Nanobody changes at a helical face of a ClpS domain

The nanobody covers a largely helical face of an adaptor protein ClpS core domain-containing protein from Triparma, a surface that mixes charged side chains with aromatic and aliphatic ones. All structures and outcomes here are computed, so every gain or loss in binding is a prediction rather than a measurement. Numbering is sequential along each chain, not by an antibody scheme.

Target: MPLYALQSTGGAVLERPAVADKIAPSVKKESSKTKAKGWQLRIYNDSLNTREHVARCLVQVTGKSESEAYQLMMSAHKHGIAVVGIWMFEQAEAYKEALIQTGLVADITPME

Starting nanobody: QVQLQESGGGLVQPGGSLRLSCAASGRIPSINAMSWFRQAPGKEREFVAVAFSSLGSTFYADSVQGRFTVSRDDAKNTVYLQMNSLKPEDTAVYYCAIDWITSSGKFYDYWGQGTQVTVSS

A model of the two together, with the target as the first chain:
């Protein structure tokens, strides 16, 4: 439904909608803040990829500097996980998919 | 137990060149990484370059890209850092490190004591 969720009122928005103030300003502000907030791209340690491969993929896929990629790779290895960076959804998703195609284990999660 | 010995530091004029060497001795797995870090007075230690033991990639800090070249001789467990077009901001103690990961996932790293490089007119 187009604006349907909001207008249908069943979408109401409004819904359980008892909280128009929470809904109205929250939606606009939340949407703006959510759109302004990025998405974390994370990589995870795995035993199937050499350290060289992981670091090179970070450079080639996400445009990280060689120093950053090396340190991210070391972090994932030492701690099991590393946050590669924060981008808007479409970019983070594109990077995630590209990293997955190189064999890395990656996901994205929204900032708050 | 692994020991690292750096050599080749010294005083050089801006625009000059210097070659550092670092030999690792002890029991070292064939798959490892050897790297260079540096620390200027009053600053945090920073990454300079790394060479993996295979016919593998080298990685550099942006500040040295195109000027420094890391290489290694695996038969001697020795890493080199060729430093060209040296600048005063390259003045630091340069540290060599070696690291590896065992099949069980345990990480080991060892560090040298450092060699001073001073770039000054």
């Amino acid at each position: 439904m187009p604006l349907y969720a909001l207008q249908s009122t069943g979408g109401a928005v409004l819904e359980r909608p008892a909280v128009a103030d929470k809904i109205a300003p929250s939606v606009k502000k939340e949407s703006s803040k959510t759109k302004a907030k990025g998405w974390q791209l994370r990589i995870y340690n795995d035993s199937l990829n050499t350290r060289e491969h992981v670091a090179r993929c970070l450079v080639q896929v996400t445009g990280k500097s060689e120093s950053e990629a090396y340190q991210l790779m070391m972090s994932a290895h030492k701690h099991g996980i590393a946050v590669v960076g924060i981008w808007m959804f479409e970019q983070a998703e594109a990077y995630k998919e590209a990293l997955i195609q190189t064999g890395l284990v990656a996901d994205i999660t929204p900032m708050e | 137990q692994v020991q690292l010995q750096e050599s080749g530091g010294g005083l050089v004029q801006p625009g000059g060149s210097l070659r550092l060497s670092c030999a690792a001795s002890g029991r070292i797995p064939s798959i490892n990484a050897m790297s260079w870090f540096r620390q200027a007075p009053g600053k945090e230690r920073e990454f300079v370059a790394v060479a993996f033991s295979s016919l593998g990639s080298t990685f550099y800090a942006d500040s040295v890209q195109g000027r420094f070249t890391v290489s290694r001789d695996d038969a001697k467990n020795t890493v080199y850092l060729q430093m060209n077009s040296l600048k005063p901001e390259d003045t630091a103690v340069y540290y060599c490190a070696i690291d590896w990961i065992t099949s069980s996932g345990k990480f080991y790293d060892y560090w040298g004591q450092g060699t001073q490089v001073t770039v000054s007119s």

In the starting model, binder Phe47, Val50 and Phe52 gather around target Tyr70, while binder Ser54 and the backbones of Ser57 and Tyr60 hydrogen-bond to target glutamates. CDR3 reaches target Arg51, Met74, His77 and Lys78. Each variant is made from, and compared with, the current lead, initially this design.

The first variant combines p.Phe52Tyr, p.Ser57Lys and p.Thr58Ser in CDR2, and predicted binding is greatly reduced. In the lead, binder Phe52 lies against target Arg51, Glu52 and Tyr70, Ser57 bonds to Glu52, and Thr58 is peripheral. The variant has no reliable pose. An added hydroxyl or a long lysine might crowd this patch, but the changes cannot be separated.

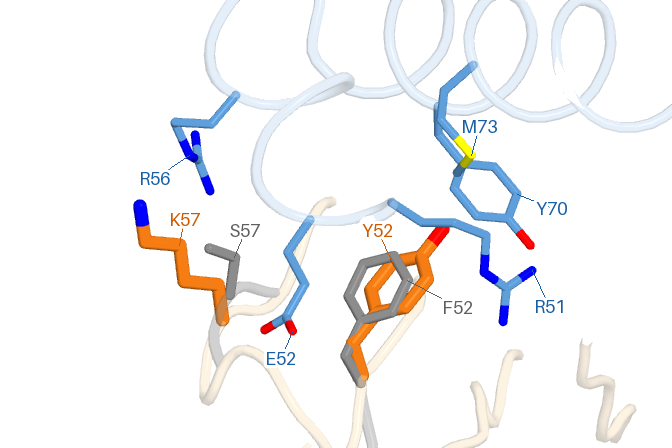
Changes p.Phe52Tyr and p.Ser57Lys laid onto the lead's pose near target Arg51, Glu52, Arg56 and Tyr70, with old side chains gray, new ones orange and target residues blue. Only one of the repeated predictions is pictured each time, with dashes for its possible hydrogen bonds; only those that persist from model to model count as bonds in the text.

Together, p.Ser54His, p.Thr58Asp and p.Phe107Asp are expected to hurt. They replace a serine bonded to target Glu52 and the CDR3 ring that rests on target Met74 and Lys78. No dependable pose emerges, though aspartate is plausibly a poor substitute for a ring beside methionine.

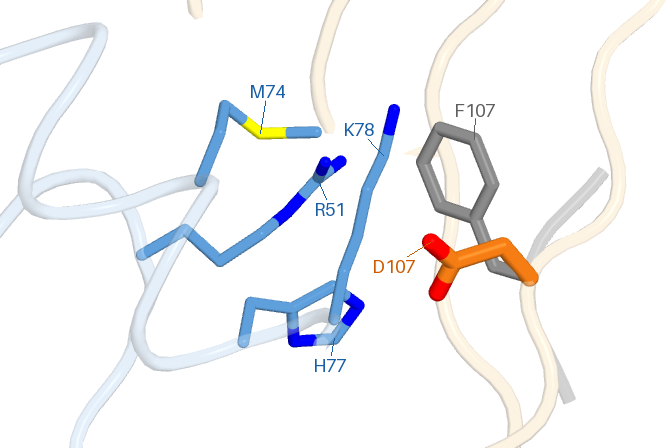
Change p.Phe107Asp with target Arg51, Met74, His77 and Lys78.

With p.Phe52Asn and p.Asp99Gln, predicted affinity is much lower. The binder gives up both its ring beside target Tyr70 and the CDR3 charge that forms a salt bridge with target Arg51. The variant cannot be placed with confidence, and either loss could be responsible.

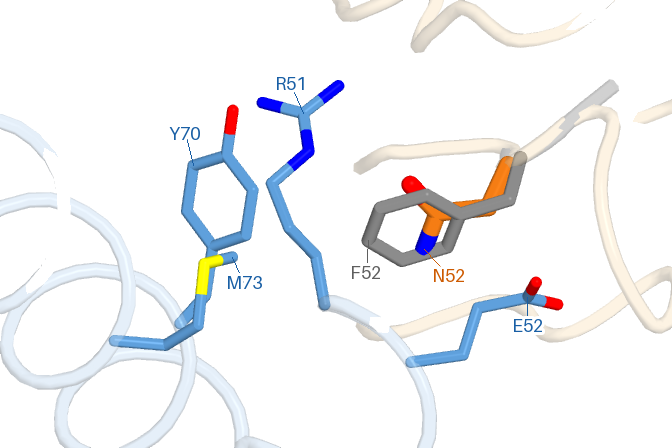
Change p.Phe52Asn laid onto the lead's pose beside target Arg51, Glu52 and Tyr70.

The combination of p.Asn32Asp in CDR1, p.Phe52Tyr and p.Ile101Thr in CDR3 is predicted to be very damaging. Binder Asn32 only grazes target Arg51, while Ile101 leans on Arg51 and His77. An extra acid near an arginine looks attractive, but it does not offset whatever the other changes may cost, and the pose is unresolved.

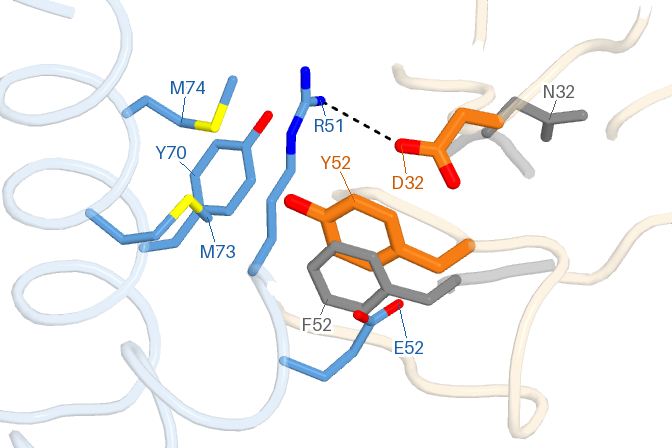
Changes p.Phe52Tyr and p.Asn32Asp with target Arg51, Glu52, Tyr70 and Met74.

For p.Ser35Asn, p.Gly56Ala and p.Asp99Glu, predicted binding is sharply reduced. Binder Ser35 and Gly56 only brush target Tyr70 and Glu52, respectively, and glutamate keeps the charge facing target Arg51. Each side chain grows, so crowding is possible, but there is no trustworthy pose to check.

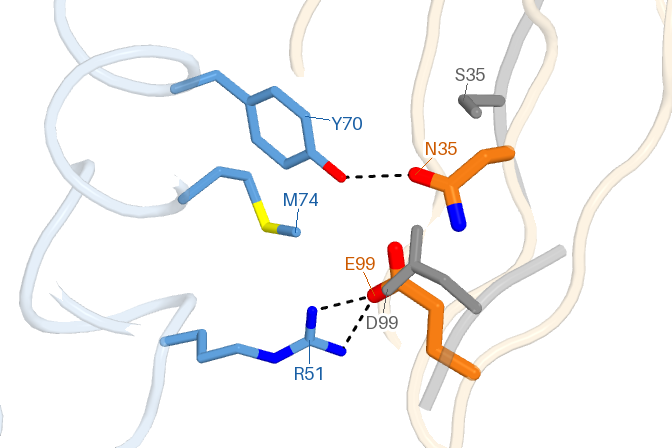
Changes p.Asp99Glu and p.Ser35Asn near target Arg51, Tyr70 and Met74.

Combining p.Phe52Val, p.Ser57Lys and p.Phe59Asn is expected to hurt badly. Binder Phe59 normally covers target Ala55, Arg56 and Glu66, so CDR2 loses this ring along with that of Phe52. Smaller residues probably cannot fill the same space, and the modelled placement becomes uncertain.

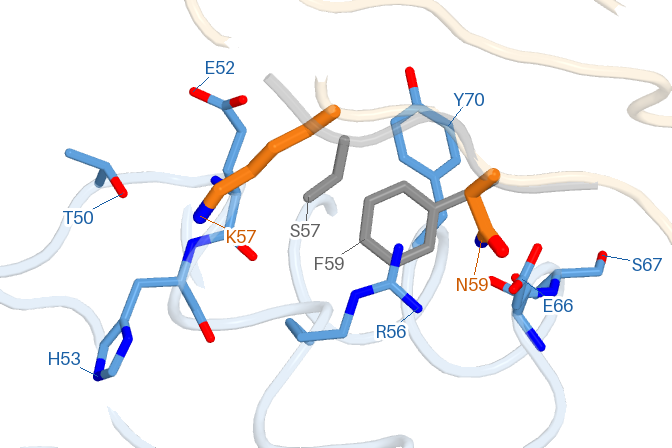
Changes p.Phe59Asn and p.Ser57Lys laid onto the lead's pose near target Glu52, Arg56, Glu66 and Tyr70.

Predicted affinity for p.Phe52Asp, p.Ser54Arg and p.Gly56Leu is far lower. All of these CDR2 positions border target Glu52. Arginine could in principle pair with it, but aspartate puts a like charge nearby and leucine may restrict the turn. No credible pose distinguishes these effects.

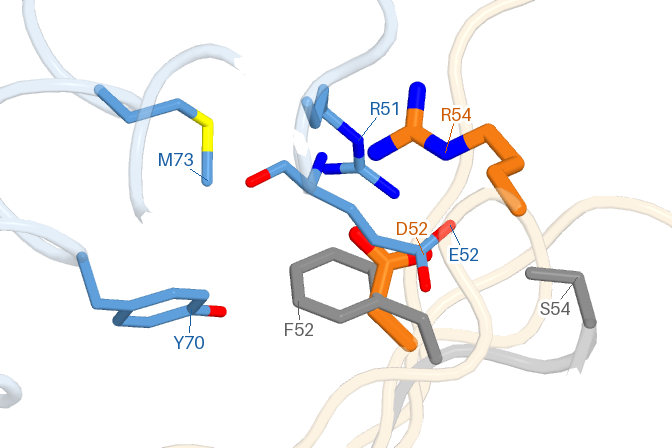
Changes p.Phe52Asp and p.Ser54Arg laid onto the lead's pose with target Arg51, Glu52 and Tyr70.

The set p.Thr58Pro, p.Asp99Asn and p.Phe107Tyr is predicted to be severely damaging. Asparagine cannot keep the salt bridge to target Arg51, proline may distort the CDR2 strand, and tyrosine adds a hydroxyl near target Met74. With the pose undefined, none can be singled out.

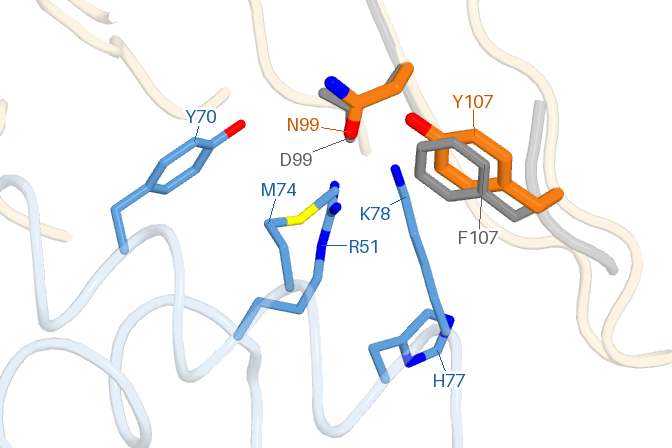
Changes p.Phe107Tyr and p.Asp99Asn laid onto the lead's pose near target Arg51, Met74, His77 and Lys78.

When p.Gly56Ser accompanies p.Phe59Tyr, predicted binding is much reduced and no firm pose remains. Each is a small chemical step. Perhaps the turn beside target Glu52 needs glycine's flexibility, or the patch around target Ala55 has no room for a hydroxyl.

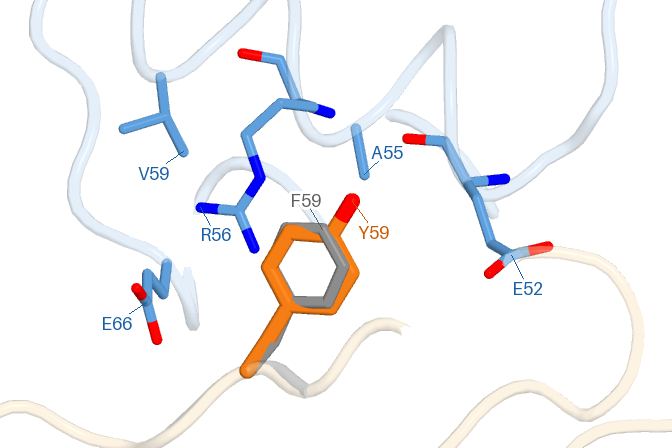
Change p.Phe59Tyr laid onto the lead's pose against target Ala55, Arg56, Val59 and Glu66.

The pair p.Thr58Trp and p.Phe107Leu is expected to hurt substantially. Tryptophan adds bulk at a position that scarcely reaches target Arg56 and Glu66, while leucine removes the flat ring beside target Met74. The pose is indeterminate, and nonpolar character alone does not seem to suffice.

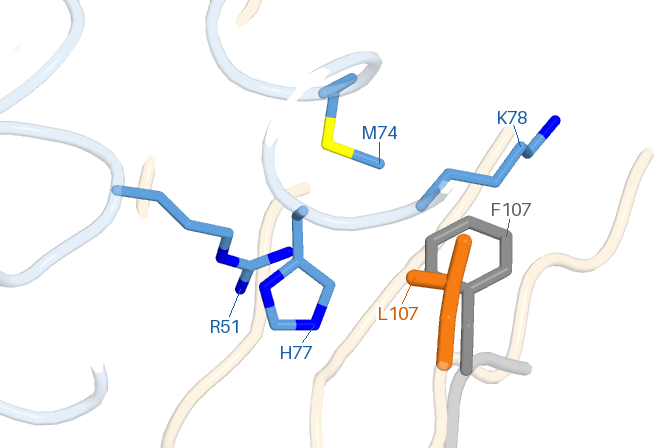
Change p.Phe107Leu near target Arg51, Met74, His77 and Lys78.

Pairing p.Phe107Tyr with p.Asp109Ala in CDR3 is predicted to be advantageous, and both changes enter the current lead. The binder's ring trades target Met74 and Lys78 for Pro2 and His77, and hydrogen-bonds to the backbone of target Leu3. Binder position 109, previously without a lasting contact, now skims target Met1. In CDR2, the backbones of Leu55 and Gly56 gain bonds to target Glu52, and Ser57 meets target Arg56.

Tyrosine can both pack and hydrogen-bond, which may explain the gain, although it is not isolated and contacts with a possibly mobile chain end deserve caution. Its earlier appearance with p.Thr58Pro and p.Asp99Asn shows how much the accompanying changes matter.

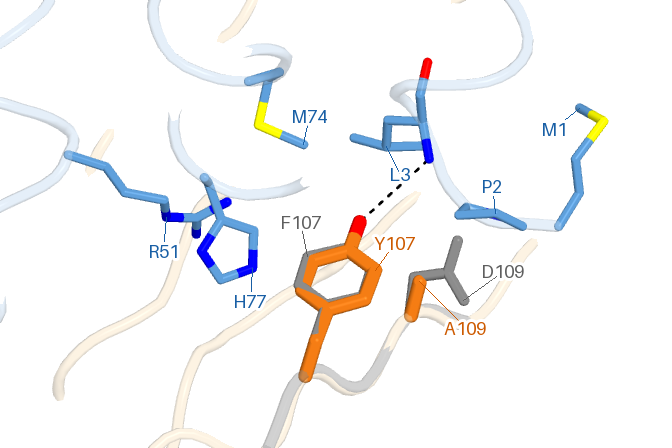
Changes p.Phe107Tyr and p.Asp109Ala, with the old binder laid onto the new pose, near target Met1, Pro2, Leu3 and His77.

On this lead, p.Asp99Glu, p.Ile101Arg and p.Thr102Asp give much lower predicted affinity and no settled pose. Binder Asp99 touches target Leu3 and pairs with Arg51, Ile101 rests on target Arg51 and His77, and Thr102 has no persistent partner. A longer acid may misalign the salt bridge, but the other changes confound that reading.

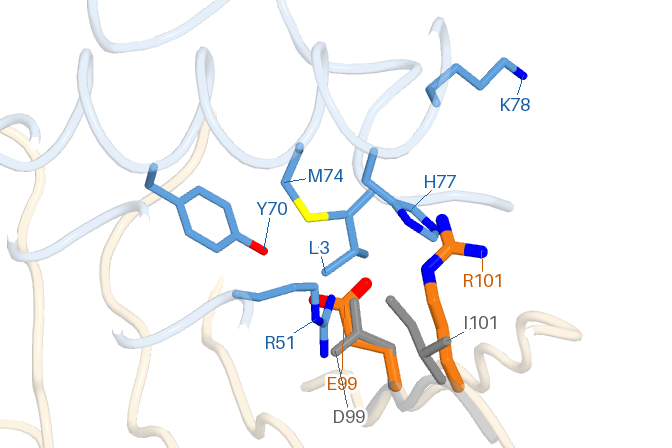
Changes p.Ile101Arg and p.Asp99Glu laid onto the lead's pose near target Leu3, Arg51, Met74 and His77.

Making p.Asp99Asn with p.Ile101Val is predicted to be highly damaging. Shapes change little, but the charge facing target Arg51 disappears and the side chain against target His77 shortens. The pose is unreliable, and the recurring losses when binder Asp99 is replaced suggest that its salt bridge matters.

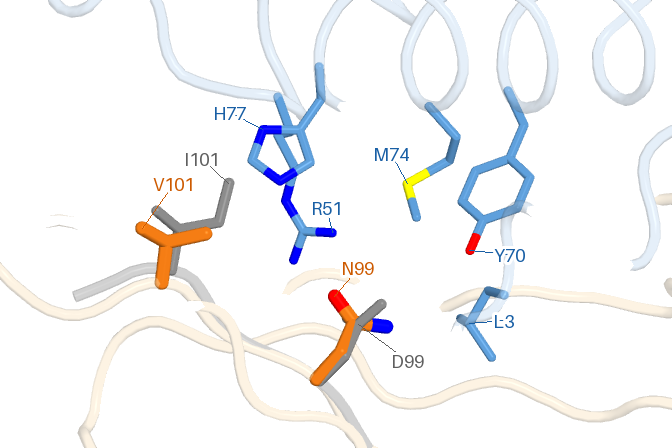
Changes p.Ile101Val and p.Asp99Asn laid onto the lead's pose with target Leu3, Arg51 and His77.

With p.Leu55Ser and p.Ala109Thr, predicted binding is strongly reduced. Binder Leu55 both lies against target Glu52 and bonds to it through the backbone, while Ala109 hardly meets the target. Serine could keep the bond but would offer less packing, a tentative explanation given the lack of a convincing pose.

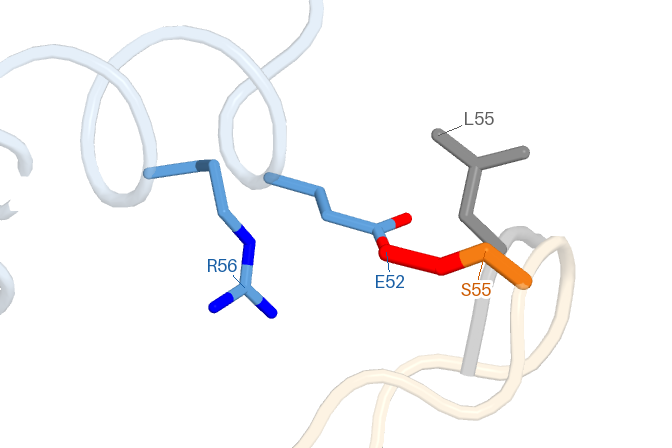
Change p.Leu55Ser beside target Glu52 and Arg56.

The CDR3 changes p.Ile101Arg, p.Thr102Asp and p.Ala109Asp are expected to help greatly, and all pass into the current lead. The pose shifts. Binder Arg101 hydrogen-bonds to the backbone of target Ser47 in a loop, and the restored Asp109 forms a salt bridge with target Arg51. Binder Tyr107 now lies against Arg51 and bonds to its backbone, while framework Phe37 joins the group around target Tyr70. Binder Phe52 loses target Arg51, and Leu55 leaves target Glu52. Asp102 makes no lasting contact, so the contacts do not explain any role it has.

The same Arg101 and Asp102 appeared in a much poorer variant carrying Glu99 and Ala109. The inference is that they pay off when aspartate at 99, 109 or both engages target Arg51.

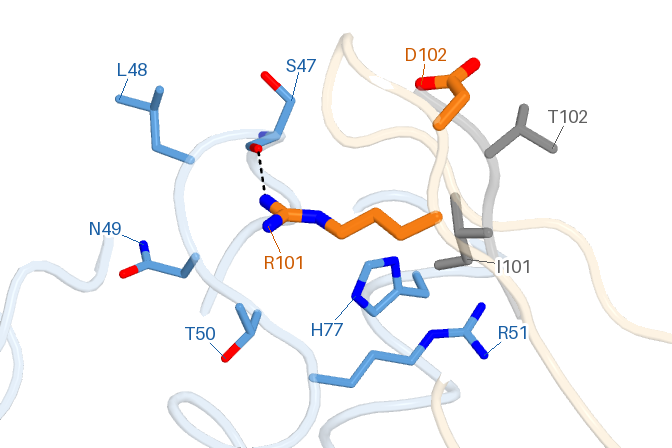
Changes p.Ile101Arg and p.Thr102Asp near target Ser47, Leu48, Asn49, Arg51 and His77.

Introducing p.Phe52Trp and p.Arg101Phe makes predicted affinity far lower. The binder takes a different pose, with position 52 leaving target Glu52 and Tyr70 for Ser75, Ile81 and Ala82. Position 101 exchanges its bond to target Ser47 for contact with Gln71 and Met74. Both rings find surfaces, but these apparently do not compensate for the arrangement lost.

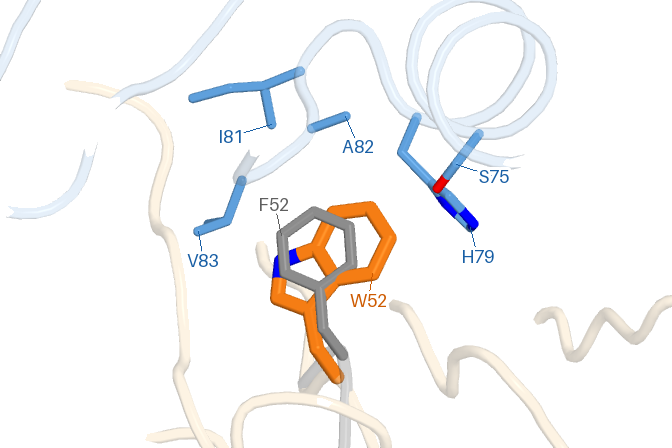
Change p.Phe52Trp, with the old binder laid onto the new pose, near target Ser75, Ile81 and Ala82.

Taken together, p.Arg101Ile, p.Tyr107Phe and p.Asp109Gly are predicted to be very damaging. They remove the side-chain groups that bond to the backbones of target Ser47 and Arg51, along with a salt bridge to Arg51. No secure pose survives, consistent with this polar network holding CDR3 in place.

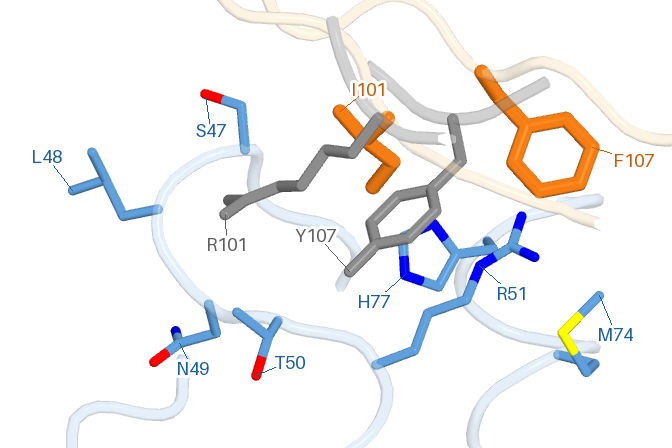
Changes p.Tyr107Phe and p.Arg101Ile laid onto the lead's pose near target Ser47, Arg51 and His77.

For p.Ser57Tyr, p.Ser104His and p.Tyr107Trp, predicted binding is greatly reduced. Binder Ser57 hydrogen-bonds to target Glu52 and Arg56, whereas tyrosine lies against both and keeps only a backbone bond to Glu52. Binder position 104 loses its faint touch on target Ser47. Trp107 lets go of target Arg51 and sits on Met74, His77 and Lys78. Added bulk seems a poor exchange for well-placed hydrogen bonds.

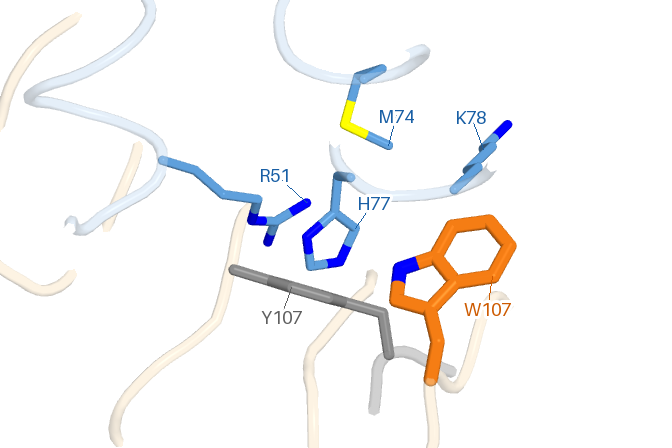
Change p.Tyr107Trp, with the old binder laid onto the new pose, among target Arg51, Met74, His77 and Lys78.

The best design overall differs from the start by p.Ile101Arg, p.Thr102Asp and p.Phe107Tyr, with Asp109 back in place. Its predicted binding is greatly improved, and its interface is modelled with confidence.

Final nanobody: QVQLQESGGGLVQPGGSLRLSCAASGRIPSINAMSWFRQAPGKEREFVAVAFSSLGSTFYADSVQGRFTVSRDDAKNTVYLQMNSLKPEDTAVYYCAIDWRDSSGKYYDYWGQGTQVTVSS

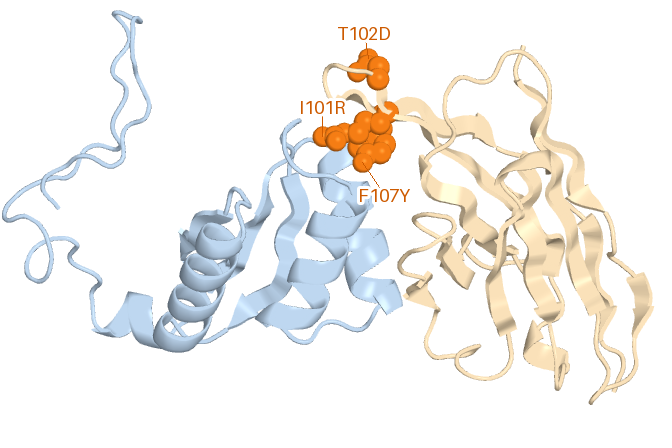
The whole final complex, with the target pale blue, the binder pale orange and side chains that differ from the start as orange spheres.

The predictions favor a binder that combines nonpolar cover for target Tyr70 with a polar network around target Arg51. Binder Phe37, Phe47, Val50 and Phe52 provide that cover, while Phe59 spans target Ala55, Arg56, Val59 and Glu66, and the backbone of binder Tyr60 bonds to Glu66. A small polar serine at binder position 57 suits target Glu52 and Arg56. In CDR3, the favored set is aspartate at 99 and 109 to pair with target Arg51, tyrosine at 107 to pack and bond to its backbone, and arginine at 101 to reach the target's Ser47 loop.

The predictions argue against replacing binder Phe52, Phe59 or Asp99, even conservatively, against enlarging the small CDR2 residues, and against trading the CDR3 hydrogen bonds for hydrophobic bulk. Every change was made alongside others, so these preferences are firmer as a set than at any one position.